Side-chain substitutions in an antibody Fv against a GCN5-related N-acetyltransferase

The surface this antibody Fv covers on its target, a GCN5-related N-acetyltransferase from Eubacteriales, is made of an N-terminal strand and the loop after it, a second strand, nearby loops and parts of two helices. The structures and binding effects described here are all computed, and none of the binders has been made or tested.

Target sequence: MGTITYGRTLTVADYNRLRRAVGWDKIRKRQAQAGLAHSALVVAARDAEQTVGMARLVTDYGYVAYIADVVVSPEYQGRGIAKAMLGMILQHIKDQLEDGEQVMVFLLAAKGREAFYRPFGFLDRPNDTYGAGMSMWLKK

Starting design: VH: QVQLQESGAGLVKPSETLSLTCGVAGGSGGLYLISWIRQPPGKGLEWIGEIFNSGGRLYNPSLKSRVTISVDTSKSQFSLKLSSVTAADTAVYYCARSDLKEVRKYYFHYWGQGTLVTVSS VL: DIQMTQSPSILSASVGDRVTITCRASQSIGSYLAWYQQKPGKAPTLVIYDASTLHSGVPSRFSGTESGTEFTLTISSLQPDDFATYYCQQYVSFTLTFGQGTKLEIK

The two are predicted to dock like this:
């Protein structure tokens, strides 16, 4: 396996292929296109021509930032790729700040992956200070 | 039609700060990206950095310590500041726009006319 | 950073000639490559994006192809308006990079 490179271009085809590779549903083409186009940052990991990992940042550049779609292809896991992509996203967020500013960064960890995120400084919820995170799937 | 217009001082003294403004007129609302790109006389093109009209920024690592790109969203006006300039920073400076419609592809449909900035005593 | 190397640096040709300009990437960039035309004293203008797609308004005598990390801009029958400098640009990495340029001159 060759050197992993990182960039900011990700196709809908690769986005959905990577989601399916870790057992997640595909996203409809229109919604995937919109999500990728409107992400503040998209990080893609490549082994030569093959996209093997992704992560994306959703923020309005105010005080909150959401990290979504953190995926590494199963055969590439355990090689530090997700750590690198998260580091790039966190550095990008930090680079947007002026002295004294702060941003609440949050994500929804896949079940069983919580321990991966704690070394970056993420706190589980609920905790002594904050209640649970909450989510829903809204259908039309 | 999208129109881009660079403005600012054409002569800057060494060690001072180069400061340029790009006005953006026309085009549809929505997310777009303004990049600053420079071209030293007789040489090729160098990407300096970018800013979304929503405020997010990314800089060329080779210039990151000296570059600030900003936006006044109420005026659709973008600024470049490059600190501690030397003769090596003499170039034509362009602003250029990427539309981010369906898939994010970072090529430039629209360019300003460019403005020469000379760094000289 | 991805280096983009163009060849030749200067190309002399006559009106009516078929000309080919090459751009080589230092690593895989997929099809994420654009070509620009720049005339003296003017800003660059977009010719091709996605390696082979003509930008709106570009004459059909322009075409682009790719093979691995090598990209080619072809003008099938050179016209007087085509004498300019041509740049390629990759847009896959975080740092956007251009080729050093190919100057197309009248013979």
């Amino acid at each position: 396996m060759g050197t992993i490179t990182y960039g900011r271009t990700l196709t809908v085809a690769d986005y959905n292929r990577l989601r399916r590779a870790v057992g997640w549903d595909k996203i409809r083409k229109r919604q995937a296109q919109a999500g990728l186009a409107h992400s503040a940052l998209v990080v893609a990991a490549r082994d030569a021509e093959q996209t093997v990992g992704m992560a994306r940042l959703v923020t309005d550049y105010g005080y909150v930032a959401y990290i979504a779609d953190v995926v590494v292809s199963p055969e590439y896991q355990g090689r530090g790729i997700a750590k690198a992509m998260l580091g790039m996203i966190l550095q990008h967020i930090k680079d947007q700040l002026e002295d004294g500013e702060q941003v609440m960064v949050f994500l929804l960890a896949a079940k069983g992956r919580e321990a991966f995120y704690r070394p970056f400084g993420f706190l589980d919820r609920p905790n002594d200070t904050y209640g649970a995170g909450m989510s829903m799937w809204l259908k039309k | 039609q999208v129109q881009l217009q660079e403005s600012g001082a054409g002569l800057v003294k060494p060690s001072e700060t180069l400061s340029l403004t790009c006005g953006v007129a026309g085009g549809s609302g929505g997310l777009y990206l303004i990049s600053w790109i420079r071209q030293p006389p007789g040489k090729g093109l160098e990407w300096i950095g970018e800013i979304f009209n929503s405020g997010g920024r990314l800089y060329n690592p080779s210039l990151k310590s000296r570059v600030t790109i900003s936006v006044d969203t109420s005026k659709s006006q973008f600024s470049l500041k490059l600190s501690s300039v030397t003769a090596a920073d003499t170039a034509v400076y362009y602003c250029a726009r990427s539309d981010l419609k369906e898939v994010r592809k970072y090529y430039f449909h629209y360019w300003g006319q460019g403005t020469l900035v000379t760094v000289s005593s | 950073d991805i280096q983009m190397t163009q060849s030749p640096s200067i190309l002399s040709a006559s009106v009516g000639d078929r000309v080919t300009i090459t751009c080589r990437a230092s690593q895989s960039i997929g099809s994420y490559l654009a070509w620009y035309q720049q005339k003296p004293g003017k800003a660059p203008t977009l010719v091709i994006y996605d390696a082979s797609t003509l930008h709106s308004g570009v004459p059909s005598r322009f075409s682009g192809t790719e093979s691995g990390t090598e990209f080619t801009l072809t003008i099938s029958s050179l016209q007087p308006d085509d004498f300019a400098t041509y740049y390629c640009q990759q847009y896959v990495s975080f740092t956007l990079t251009f080729g050093q340029g190919t100057k197309l001159e009248i013979k």

The prefixes H: and L: mark the binder's heavy and light chains, and residues without a prefix belong to the target. Numbering runs sequentially along each chain.

In the starting design, R8 forms a salt bridge with H:E50, lies against H:Y106, L:F94 and L:L96, and hydrogen-bonds to the backbone of CDR-L3. L:F94 also covers Y6, G7, V43 and M88. Farther out, H:L31, H:V103 and H:R104 meet the stretch from Q33 to S39, H:R57 and H:K64 reach Q96 and D95, and CDR-L1 touches T9, A48 and E49. This design is the first running best.

1. H:E102→R / L:V92→D is less likely to bind than the starting design, by the model. L:D92 keeps the valine's backbone hydrogen bond with R8 and adds a hydrogen bond to T9 and a salt bridge with R46. H:R102 only grazes Q33 and A37, where the glutamate has no steady partner. Meanwhile L:Y91 loses its bond to T9, and L:F94 leaves M88. Charged groups must shed water to pair up, and the new bonds may not repay that cost.

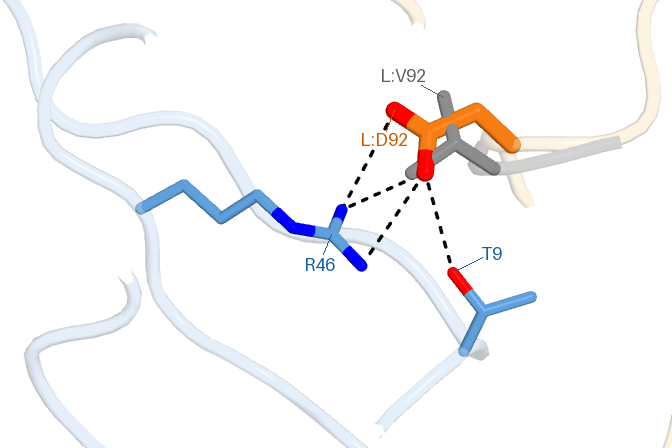
L:V92→D beside T9 and R46, with the old side chain in gray, the new one in orange and target residues in blue. Each close-up shows one of several predicted models, with close polar atoms joined by dashes; the discussion ignores those that don't recur across predictions.

2. H:Y106→F / L:G30→S gives a predicted gain and becomes the running best. The glycine at L:30 scarcely reaches R46 and E49, whereas serine hydrogen-bonds to both. H:F106 rests against R8 as the tyrosine does, so that contact needs no hydroxyl. The new polar bonds plausibly outweigh a lost contact between L:F94 and M88, although either substitution could be responsible.

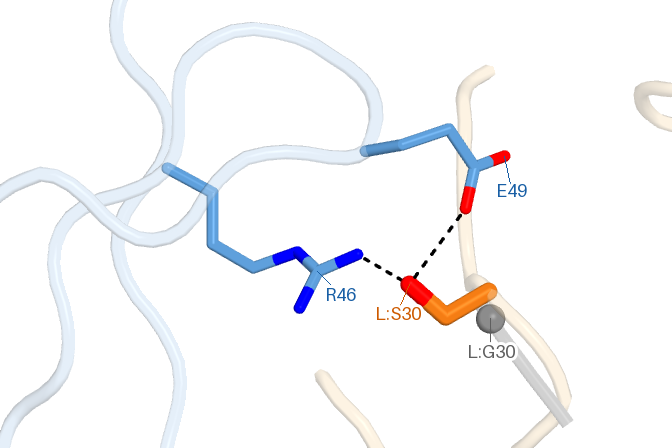
L:G30→S with target residues R46 and E49.

3. With H:L31→K / L:L96→K, computed binding goes down sharply. H:K31 retains the leucine's packing against H38 and adds hydrogen bonds to the backbone of H38 and S39. At L:96, however, a leucine lying against R8 gives way to a positive charge close to that arginine. Repulsion in this enclosed part of the interface is the likeliest explanation.

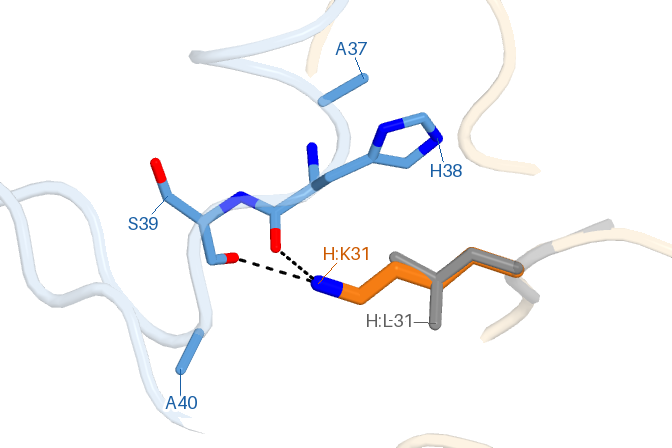
H:L31→K with A37, H38, S39 and A40 of the target.

4. H:G56→F / L:F94→Y brings a large predicted loss. H:F56 lies against A40, L57, Y61 and Q96, a surface the glycine hardly reaches. L:Y94 exchanges V43 for L41 and adds hydrogen bonds to the backbone of G7 and V42. These richer contacts do not explain the result, though the added bulk or a buried hydroxyl could carry a hidden cost.

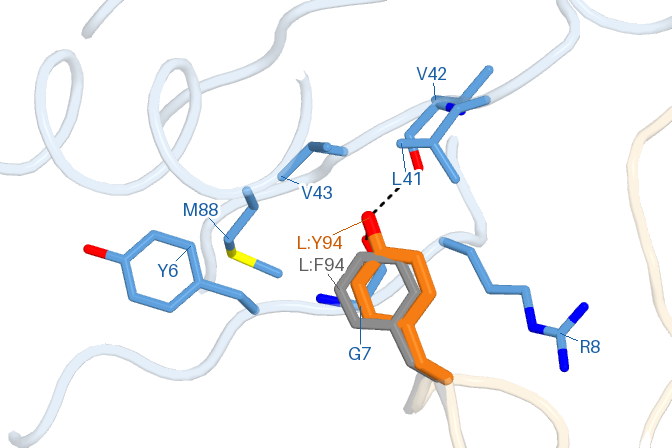
L:F94→Y among Y6, G7, R8, L41, V42, V43 and M88.

5. H:G55→I / L:S93→G leaves computed binding about level, and the running best stays as it is. Isoleucine turns a glancing contact with Y61 into packing, and contacts appear elsewhere with A37, A40 and T5, without net benefit. L:G93 keeps the serine's hydrogen bond to R8, because that bond comes from the binder's backbone and needs no side chain.

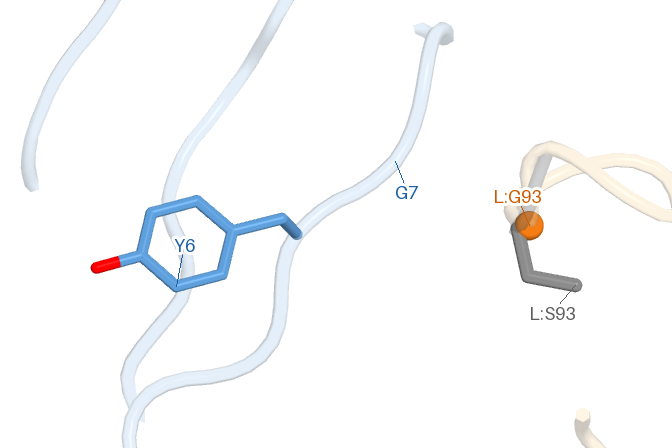
L:S93→G near target residues Y6 and G7.

6. L:Q27→I / L:Y91→I is more likely to bind, by the model, and both substitutions are carried forward. L:I27 settles against T5, which the glutamine only brushes, and threonine's methyl group is a reasonable partner for a nonpolar side chain. L:I91 preserves the backbone hydrogen bond to T9, and L:F94 gains L41. L:S28 loses its hydrogen bonds to A48 and E49, and L:S30 its bond to E49, which suggests that packing is worth more here than these peripheral bonds.

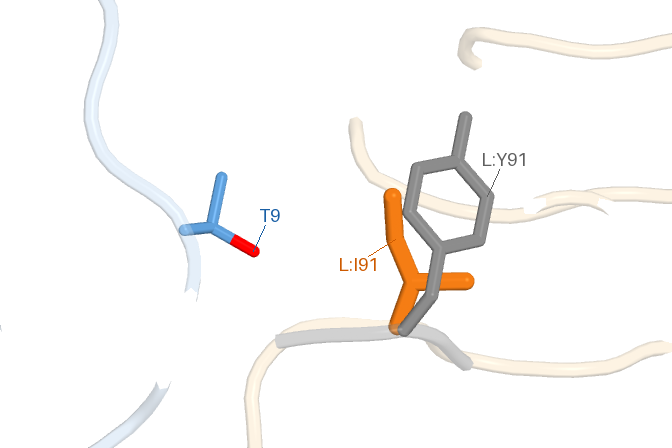
L:Y91→I next to T9 of the target.

7. For H:R104→Q / H:Y107→K, the result is a large predicted loss. In the running best, H:R104 hydrogen-bonds to the backbone of L36 and S39 and lies along L36 and V42. The shorter glutamine gives up all of this and merely skims T9 and T11. Neither residue at H:107 holds a steady target contact, but L:S93 and L:L96 both lose contacts with R8. Removing the arginine probably matters, and the lysine may also disturb the loop from within.

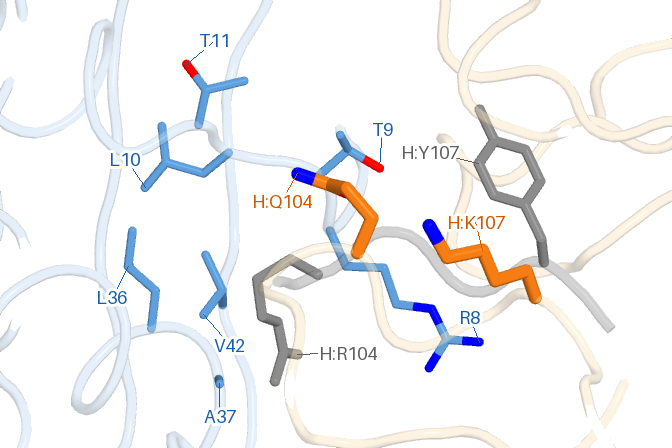
H:R104→Q / H:Y107→K with R8 through T11, L36, A37 and V42.

8. Computed binding goes up with H:L33→A / H:F52→S, and this variant becomes the running best. Neither leucine nor alanine at H:33 has a lasting target contact, and H:52 only trades a faint touch on A40 for one on Y61. Elsewhere H:L31 gains A37, while H:R104 loses its hydrogen bond to L36. Direct contacts explain little here. Smaller side chains may let the neighboring loops settle more comfortably.

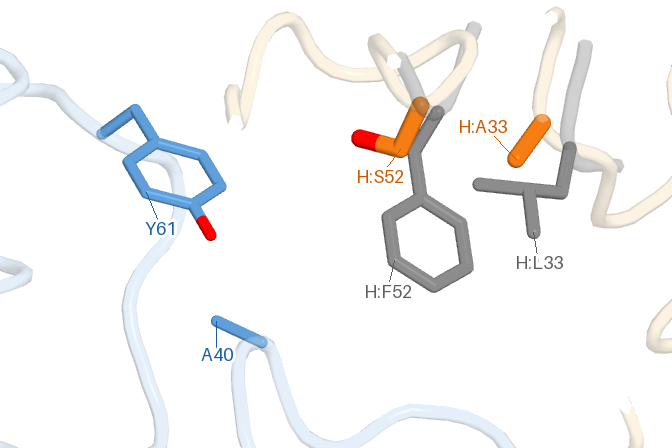
H:L33→A / H:F52→S with target residues A40 and Y61.

9. H:G55→Q / L:F94→L is a predicted loss. The phenylalanine spans Y6, G7, R8, L41 and V43, but leucine keeps only the packing and backbone bond to R8, and L:I91 loses its bond to T9. H:Q55 gains packing against Y61, as isoleucine does in variant 5. Nonpolar character alone seems insufficient at L:94, where a flat ring can cover both strands.

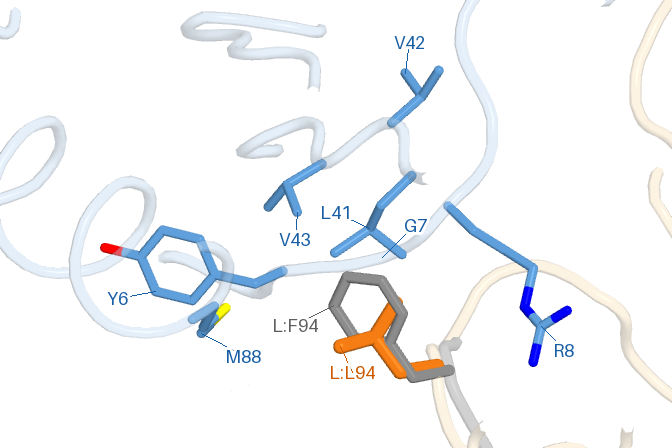
L:F94→L with Y6 through R8, L41 through V43, and M88.

10. H:F106→D / L:F94→W is much less likely to bind, by the model. H:D106 stays against R8 and adds a salt bridge in place of the aromatic ring. L:W94 reaches M88 but no longer packs against Y6 or R8. In addition, H:L31 loses A37, and H:R104 loses its packing against L36 and A37. The larger ring may shift the binder, and R8, already paired with H:E50, may gain little from another acid.

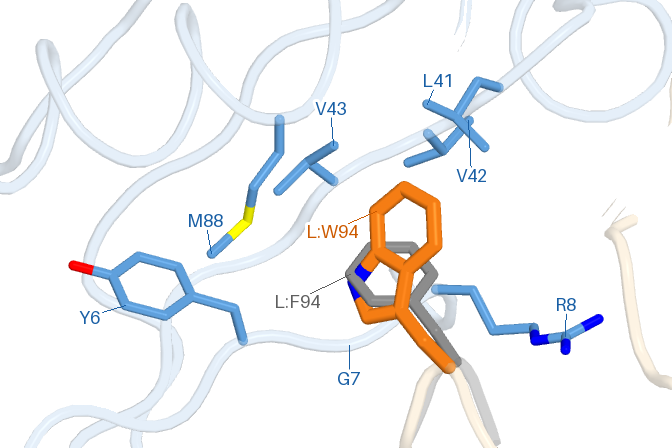
L:F94→W shown with Y6, G7, R8, L41, V42, V43 and M88.

11. With L:I91→Q / L:F94→E, computed binding falls steeply. The model cannot place this variant on the target reliably, so its contacts cannot be read. The running best uses these positions for a backbone bond to T9 and for broad packing that includes L41 and V43. A carboxylate would plausibly suit that nonpolar patch poorly, though the glutamine may contribute.

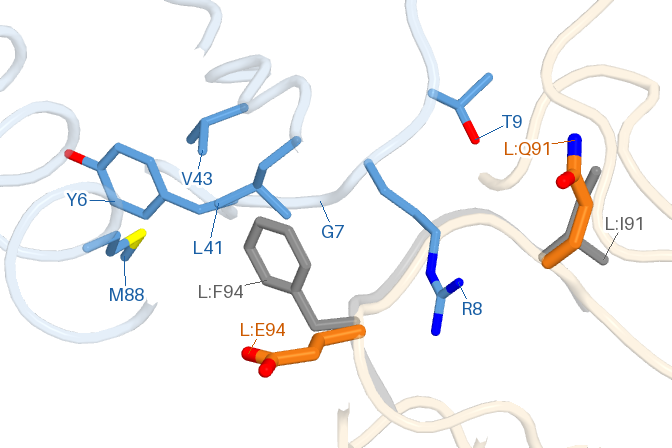
L:I91→Q / L:F94→E with Y6 through T9, L41, V43 and M88.

12. H:L31→D / H:R104→G lowers computed binding. The leucine's packing against A37 and H38 shrinks to a marginal touch of aspartate on H38. Glycine cannot replace the arginine's packing against L36 and A37 or its bond to the S39 backbone. H:V103 picks up L36, but both substitutions strip contacts from the same helix end, which probably accounts for the loss.

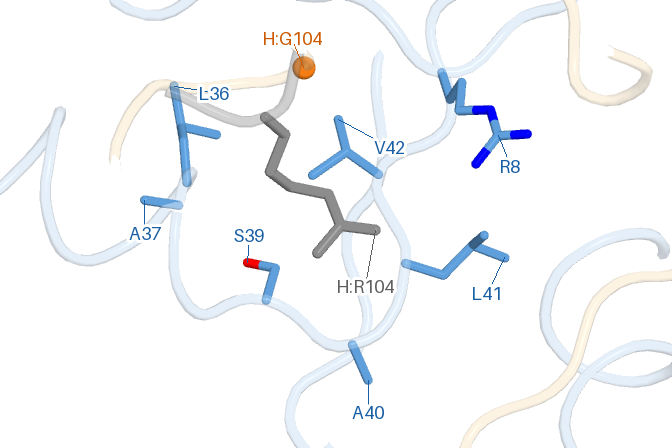
H:R104→G with R8, L36, A37 and S39 through V42.

13. By the model, L:I91→V / L:V92→Q is less likely to bind. Both positions keep their backbone hydrogen bonds, to T9 and R8 respectively. L:Q92 adds packing against R46, while H:R57 and L:S30 gain bonds to Q96 and E49. The contacts offer no clear cause. As in variant 1, a polar replacement for L:V92 reaches R46 without improving the design.

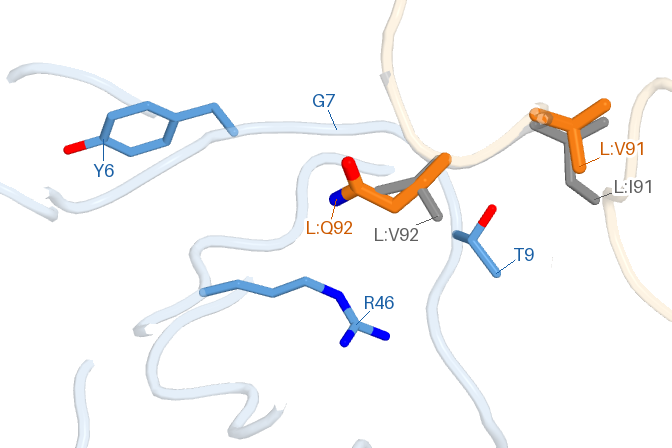
L:I91→V / L:V92→Q beside Y6, G7, T9 and R46.

14. H:R57→L / H:F106→Y produces a predicted loss. Leucine retains the hydrogen bond from its own backbone to Q96, but lacks the arginine's packing there and its bond to the Q96 backbone. H:Y106 lies against R8 just as phenylalanine does. The reduced contact with Q96 is a plausible cause, but the restored hydroxyl could also count, since its removal accompanies the gain in variant 2.

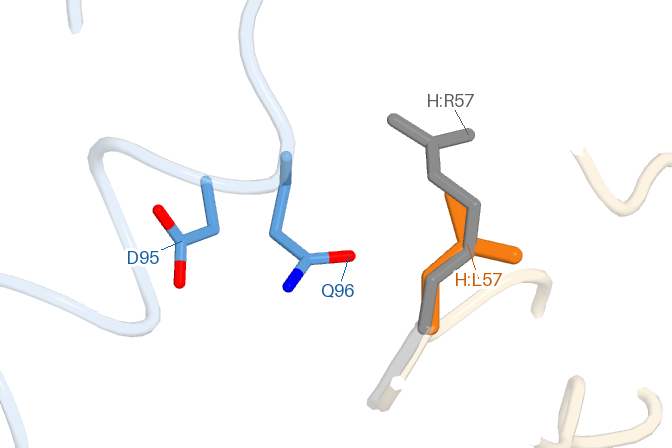
H:R57→L with target residues D95 and Q96.

15. L:Y32→W / L:F94→N is far less likely to bind, by the model. No dependable arrangement of the complex emerges. In the running best, L:Y32 rests against T9 and L:F94 bridges the two strands. A small, polar asparagine is unlikely to replace that ring, in keeping with variant 11, and the bulkier tryptophan may add a problem of its own.

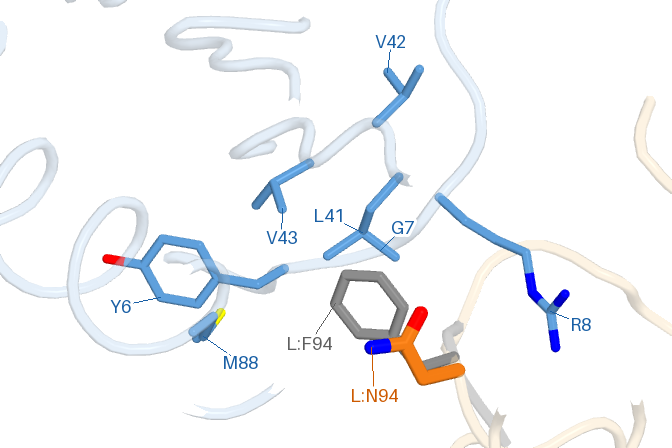
L:F94→N, laid onto the earlier design's pose, with Y6 through R8, L41 through V43, and M88.

16. L:S28→Q / L:I29→E gives a large predicted loss. L:Q28 keeps the serine's packing against A48 and E49 and adds a hydrogen bond to E49. L:29 goes from brushing R46 to brushing the like-charged E49. L:S30 loses its bond to R46, and H:L31 and H:R104 both lose A37. The residue at L:29 usually points inward to support CDR-L1, so a charge there may distort the loop.

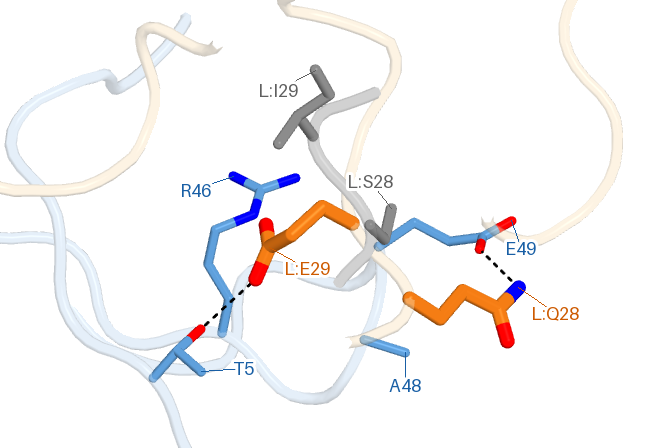
L:S28→Q / L:I29→E with T5, R46, A48 and E49.

The overall best is variant 8, which carries H:L33→A / H:F52→S / H:Y106→F / L:Q27→I / L:G30→S / L:Y91→I. It shows a large predicted gain over the starting design, and its interface is modelled with confidence.

Final design: VH: QVQLQESGAGLVKPSETLSLTCGVAGGSGGLYAISWIRQPPGKGLEWIGEISNSGGRLYNPSLKSRVTISVDTSKSQFSLKLSSVTAADTAVYYCARSDLKEVRKFYFHYWGQGTLVTVSS VL: DIQMTQSPSILSASVGDRVTITCRASISISSYLAWYQQKPGKAPTLVIYDASTLHSGVPSRFSGTESGTEFTLTISSLQPDDFATYYCQQIVSFTLTFGQGTKLEIK

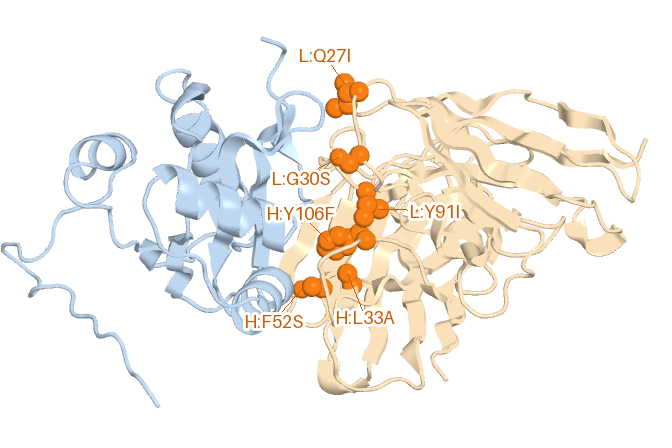
The whole final complex, with the target in pale blue, the binder in pale orange and side chains that differ from the start as orange spheres.

The predictions favor a binder built around R8 and the adjoining strands. R8 is best met by an acid at H:50, phenylalanine at H:106 and leucine at L:96, while the backbone of L:91 to L:94 hydrogen-bonds to R8 and T9. Phenylalanine is favored at L:94, since every variant that replaces it fares worse, whether the new residue is aromatic, aliphatic or polar. Substitutions come in pairs throughout, so each single-position preference is an inference.

Around this center, the predictions favor arginines at H:104 and H:57 that reach the target's backbone, leucine at H:31 against A37 and H38, and lysine at H:64 opposite D95. They also favor small residues at H:33 and H:52, isoleucines at L:27 and L:91, valine at L:92 and serine at L:30 facing R46. They disfavor a positive charge beside R8, an acid at L:29 and shortening either arginine. Extra contacts alone are a poor guide on this surface, because several variants add hydrogen bonds or salt bridges while computed binding goes down.